An arginine juts from a helix of the target, a Bacillus protein containing a phage integrase N-terminal SAM-like domain. Around it lie a methionine, a glutamate and a neighbouring loop, and the binder set against this site is a 112-residue nanobody.

Target sequence: MNFKTWLKNEGKREQTIQVYVRSVRQFMEWLQISHERNWNPDEISAKVIHEWIHHMQTIEKVAKPTINKRIASLKVYWSYLIEQCISQPKNGSFQS

Starting nanobody: EVQLVESGGGLVQAGGSLRLSCVASGIELEDSFLAWYRQPPGNERDWVATIGLDGATYADSVKGRFTVSRDNAKNTLYLQMNSLEPEDTATYYCWDELDNIWGQGTLVTVSS

All structures and outcomes here come from computation, and no affinity has been measured. Numbering runs sequentially along each chain, without an antibody scheme. Each step makes its swaps in the nanobody and is compared with the current lead, initially the starting design.

## Step 1: Leu98 and Asp99

Here's the takeaway for Leu98 to Glu with Asp99 to Thr: predicted binding deteriorates. In CDR3, Leu98 rests against target Phe3, Val24 and Met28, while Asp99 hydrogen-bonds to the Phe3 backbone. The variant has no reliable pose, plausibly because a charge suits that greasy patch poorly.

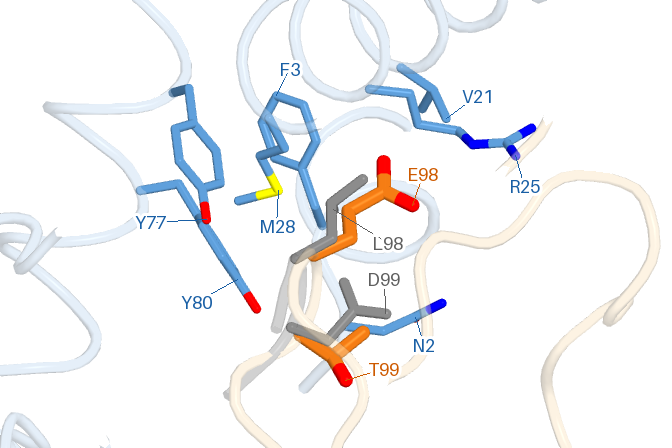
Leu98 to Glu and Asp99 to Thr, overlaid on the earlier pose near target Phe3 and Met28, with old side chains gray, new ones orange and target residues blue. Here and below, any dashes link polar atoms that lie close in one sampled model; only those that persist from model to model count as bonds in the text.

## Step 2: Ser32 and Phe33

Ser32 to Trp with Phe33 to His, versus the current lead: weaker in the model. In CDR1, Ser32 bonds through its backbone to the helix arginine, target Arg25, and Phe33 covers target Met28, Glu29 and Gln32. The variant's placement is uncertain. Tryptophan may crowd the loop, or histidine may be too polar.

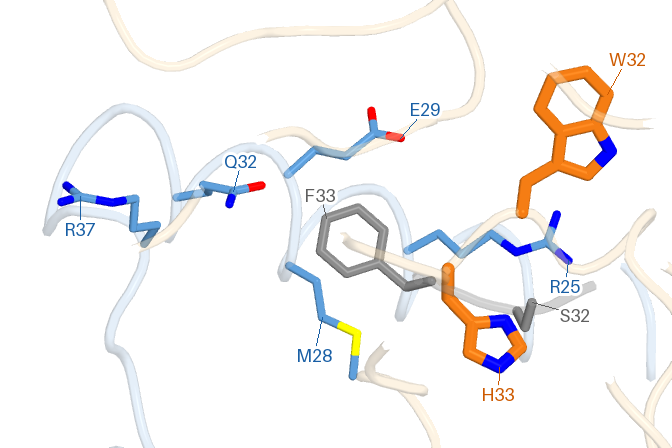
Ser32 to Trp and Phe33 to His beside target Arg25, Met28 and Glu29.

## Step 3: Ile27 and Trp95

The short version for Ile27 to Asn with Trp95 to Asn: likely worse predicted binding. Ile27 only grazes target Asn2 and Trp95 has no stable contact, so the interface doesn't explain the unsettled pose. These hydrophobic residues may support the nanobody's own loops.

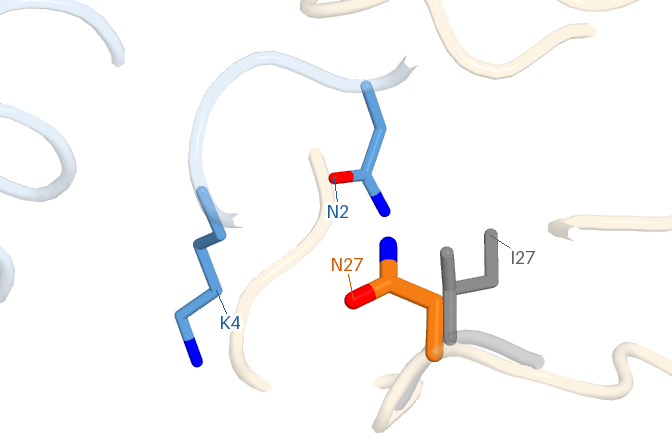
Ile27 to Asn near target Asn2 and Lys4.

## Step 4: Asp31 and Ala56

If Asp31 to Tyr and Ala56 to Gly are applied, binding is expected to go down. Asp31 in CDR1 forms a salt bridge with target Lys4, which tyrosine cannot reproduce, and no dependable pose emerges. Ala56 has no lasting contact, though glycine could loosen CDR2.

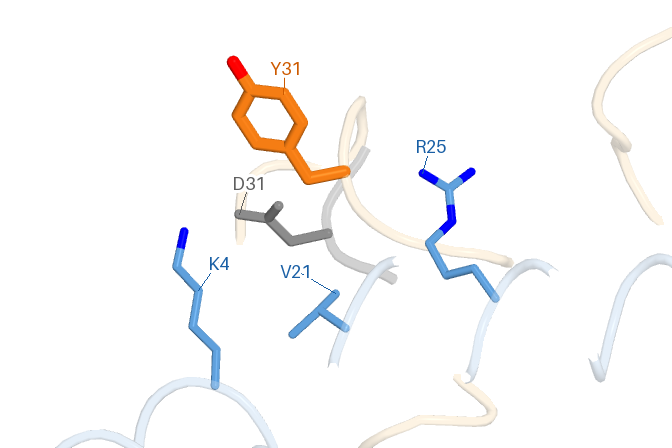
Asp31 to Tyr, overlaid on the earlier pose near target Lys4 and Arg25.

## Step 5: Phe33 and Gly52

For Phe33 to Thr with Gly52 to Tyr, the takeaway is that modelled binding deteriorates. Threonine removes the ring lying on the target helix, while tyrosine adds bulk where Gly52 just brushes target Glu29. Either could explain why the variant cannot be placed confidently.

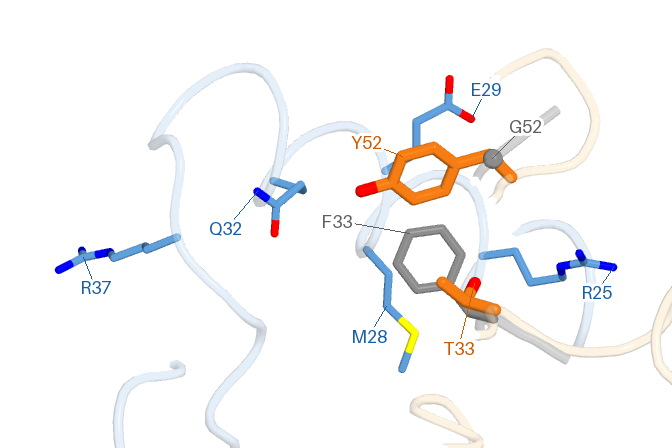
Phe33 to Thr and Gly52 to Tyr by target Met28, Glu29 and Gln32.

## Step 6: Thr57 and Asp99

Thr57 to Tyr with Asp99 to Val, against the current lead: predicted weaker. Thr57 in CDR2 hydrogen-bonds to target Gln32, and Asp99 to the target's Phe3 backbone. The new pose is unreliable, perhaps because valine's side chain cannot hydrogen-bond and tyrosine's hydroxyl sits much farther out.

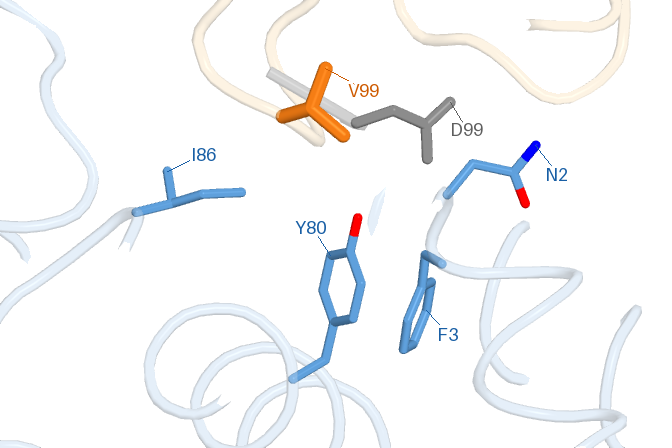
Asp99 to Val near target Asn2 and Phe3.

## Step 7: Phe33 and Asp99

In short, Phe33 to Thr with Asp99 to His likely worsens modelled binding. The swaps remove the ring over target Met28 and the carboxylate beside target Asn2 and Phe3, leaving no convincing pose. Their separate costs are unknown, and the starting design remains the current lead.

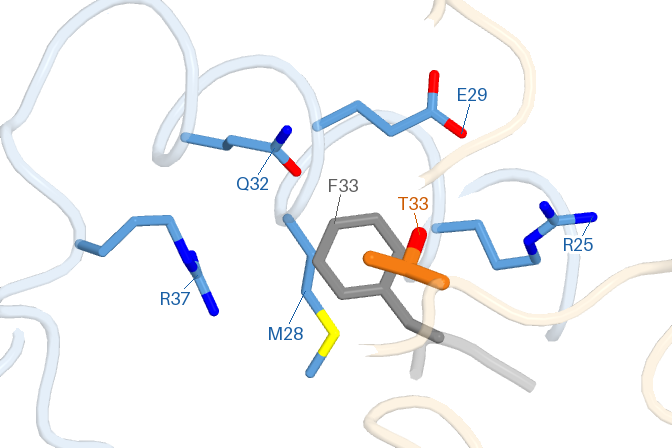
Phe33 to Thr, overlaid on the earlier pose near target Met28 and Glu29.

## Step 8: Phe33 and Glu97

Apply Phe33 to Tyr and Glu97 to Lys, and predicted binding goes up sharply. Tyr33 still covers target Met28 and Glu29 and adds a hydrogen bond to Glu29. In CDR3, Glu97's salt bridge with target Arg37 gives way to Lys97 lying against target Trp39 and bonding to its backbone. Lysine suits this loop, plausibly because its long carbon chain can pack while its amine reaches a carbonyl. Both swaps are carried forward and share the credit.

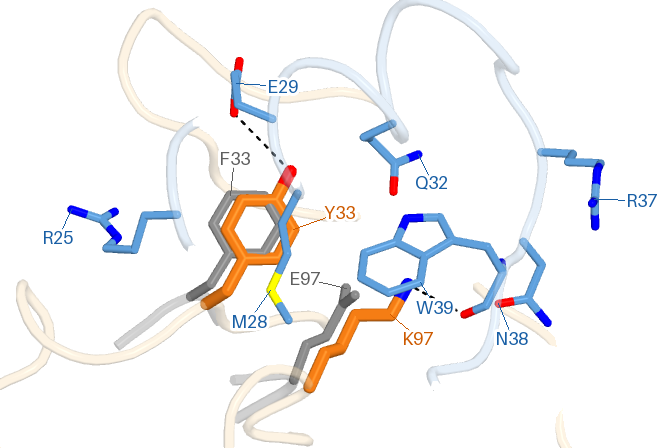
Phe33 to Tyr and Glu97 to Lys with target Met28, Glu29, Arg37 and Trp39.

## Step 9: Tyr33 and Asn100

Here's the takeaway for Tyr33 to Arg with Asn100 to Asp: computed binding deteriorates badly. Arginine could in principle pair with target Glu29, yet the pose becomes uncertain, suggesting that charge cannot replace the ring's packing on target Met28. Asn100 has no consistent contact, but its new charge may contribute.

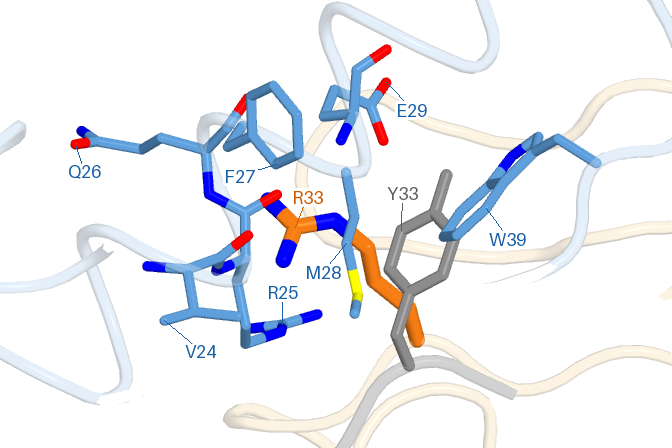
Tyr33 to Arg, overlaid on the earlier pose near target Arg25, Met28 and Glu29.

## Step 10: Lys97 and Ile101

Lys97 to Asp with Ile101 to Met, versus the current lead: far weaker in the model. Short, negative aspartate is a poor substitute for lysine against target Trp39, and no trustworthy pose results. Ile101 has no regular target contact, so any effect there is unexplained.

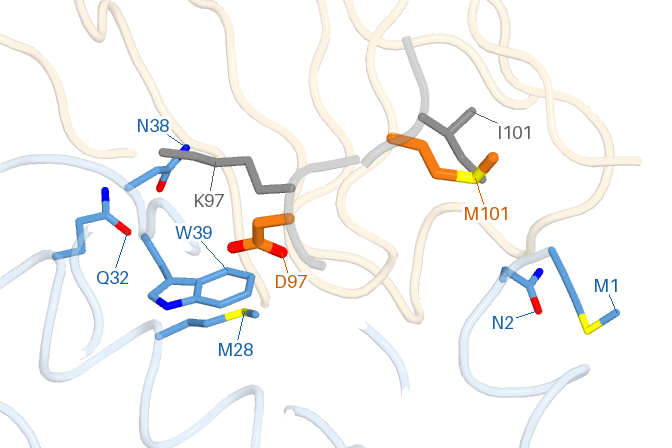
Lys97 to Asp and Ile101 to Met, with target Met28, Asn38 and Trp39.

## Step 11: Leu53 and Asp54

The short version for Leu53 to Asp with Asp54 to Thr: likely better predicted binding. In CDR2, Leu53 leans on target Arg25 and Gln26, whereas Asp53 forms a salt bridge with Arg25 and retains the backbone bond to target Glu29. Asp54 only skims Glu29, but neutral Thr54 packs against it and hydrogen-bonds through both backbone and side chain. Shifting the acid along the loop seems to match the helix's charges better, although Asp53 is itself near Glu29. Both swaps join the current lead.

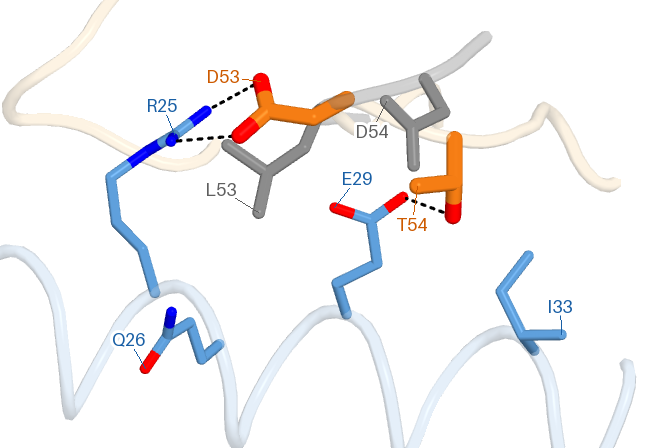
Leu53 to Asp and Asp54 to Thr facing target Arg25 and Glu29.

## Step 12: Tyr33 and Leu98

With Tyr33 to Gln and Leu98 to Ile, binding is expected to drop steeply. Gln33 keeps target Met28 but loses Glu29. Ile98 preserves most of leucine's contacts, including the backbone bond to target Tyr77, yet lets go of Met28. Thinner packing on the helix is a likely cause.

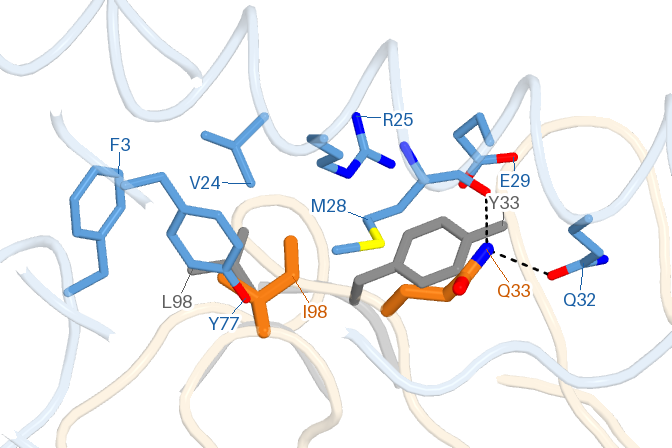
Tyr33 to Gln and Leu98 to Ile around target Val24, Met28, Glu29 and Tyr77.

## Step 13: Tyr33 and Asn100

The takeaway for Tyr33 to Asn with Asn100 to Pro is that predicted binding deteriorates markedly. Asn33 reaches target Met28 but not Glu29. Asn100, which by now touches target Ile86, becomes a proline against target Leu81 and Gln88. Lys97 also loses its bond to target Trp39 and Leu98 its packing on target Tyr77, so proline may be distorting CDR3.

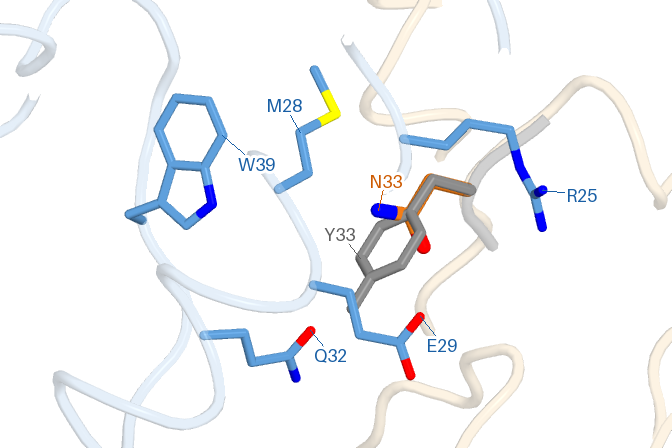
Tyr33 to Asn near target Met28, Glu29 and Trp39.

## Step 14: Tyr33 and Lys97

Tyr33 to Phe with Lys97 to Ala, against the current lead: about equivalent in the model. Phe33 covers target Met28 and Glu29 as tyrosine does, while Ala97 gives up the Trp39 bond and hardly meets the target. The hydroxyl and lysine's contacts thus look dispensable here, hinting that step 8 owed much to removing Glu97. The current lead stays.

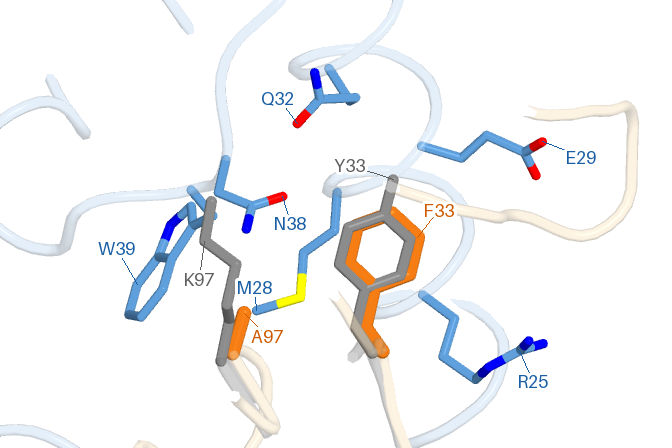
Tyr33 to Phe and Lys97 to Ala beside target Met28, Glu29 and Trp39.

## Step 15: Ser32 and Gly52

In short, Ser32 to Gln with Gly52 to Leu likely leaves predicted binding unchanged. The binder's new Gln32 keeps the backbone bond to target Arg25. Leu52 adds packing on target Glu29 and Ile33, and Tyr33 bonds to the target's Met28 backbone, but Thr54 loses its side-chain hold on Glu29. Gains and losses appear to cancel, and neither swap is kept.

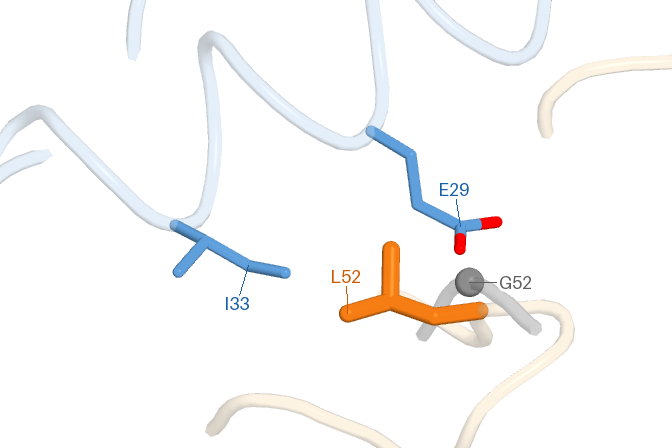
Gly52 to Leu beside target Glu29 and Ile33.

## Step 16: Leu98 and Asp99

If Leu98 to Ile and Asp99 to Lys are applied, modelled binding falls a long way. No firm pose survives. Isoleucine branches closer to the backbone and may fit leucine's patch poorly, while lysine cannot accept aspartate's hydrogen bond from target Phe3 and may be repelled by target Lys4.

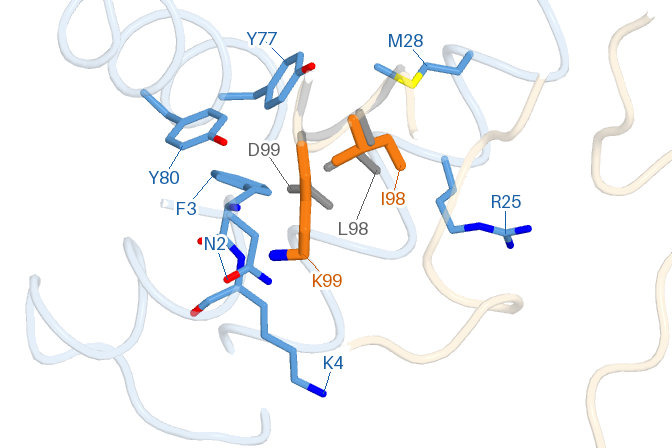
Leu98 to Ile and Asp99 to Lys, overlaid on the earlier pose near target Phe3, Lys4 and Met28.

## Step 17: Thr54 and Leu98

Here's the takeaway for Thr54 to Ile with Leu98 to Glu: predicted binding deteriorates severely. Isoleucine lacks the hydroxyl that bonds to target Glu29, and glutamate again puts charge where leucine meets target Phe3, Val24 and Met28. Either could account for the unresolved pose.

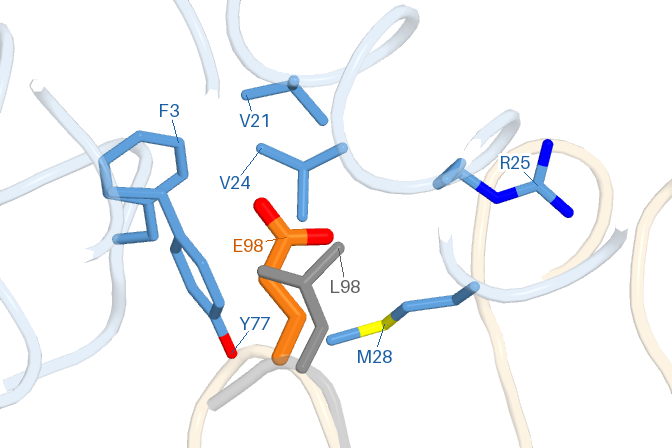
Leu98 to Glu, overlaid on the earlier pose near target Phe3, Val24 and Met28.

## What the target wants

The best design overall comes from step 11 and carries Phe33 to Tyr, Leu53 to Asp, Asp54 to Thr and Glu97 to Lys. It is predicted to bind far better than the start, with a confidently modelled interface.

Final nanobody: EVQLVESGGGLVQAGGSLRLSCVASGIELEDSYLAWYRQPPGNERDWVATIGDTGATYADSVKGRFTVSRDNAKNTLYLQMNSLEPEDTATYYCWDKLDNIWGQGTLVTVSS

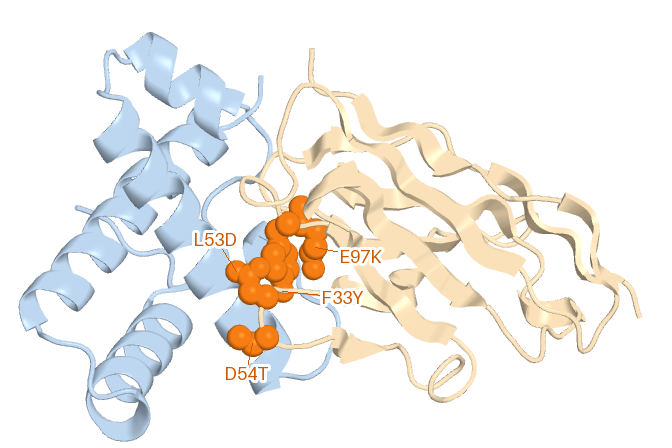
The final complex, with the target pale blue, the binder pale orange and side chains that differ from the start as orange spheres.

The predictions favor a hydrophobic centre: Tyr or Phe at binder position 33 over target Met28 and Glu29, and Leu98 against target Phe3, Val24, Met28 and Tyr77. Around it they favor matched polar partners, with Asp53 for target Arg25, Thr54 for Glu29, Asp31 for Lys4 and Asp99 for the Phe3 backbone. Binder position 97 accepts Lys or Ala, and framework Tyr37 and Trp47 rest on the target loop around Asn38.

Because every swap came paired, the cautions are inferences. The predictions argue against smaller or more polar replacements for the ring at 33, acids at 97 or 98, isoleucine at 98, proline at 100, and giving up Asp99.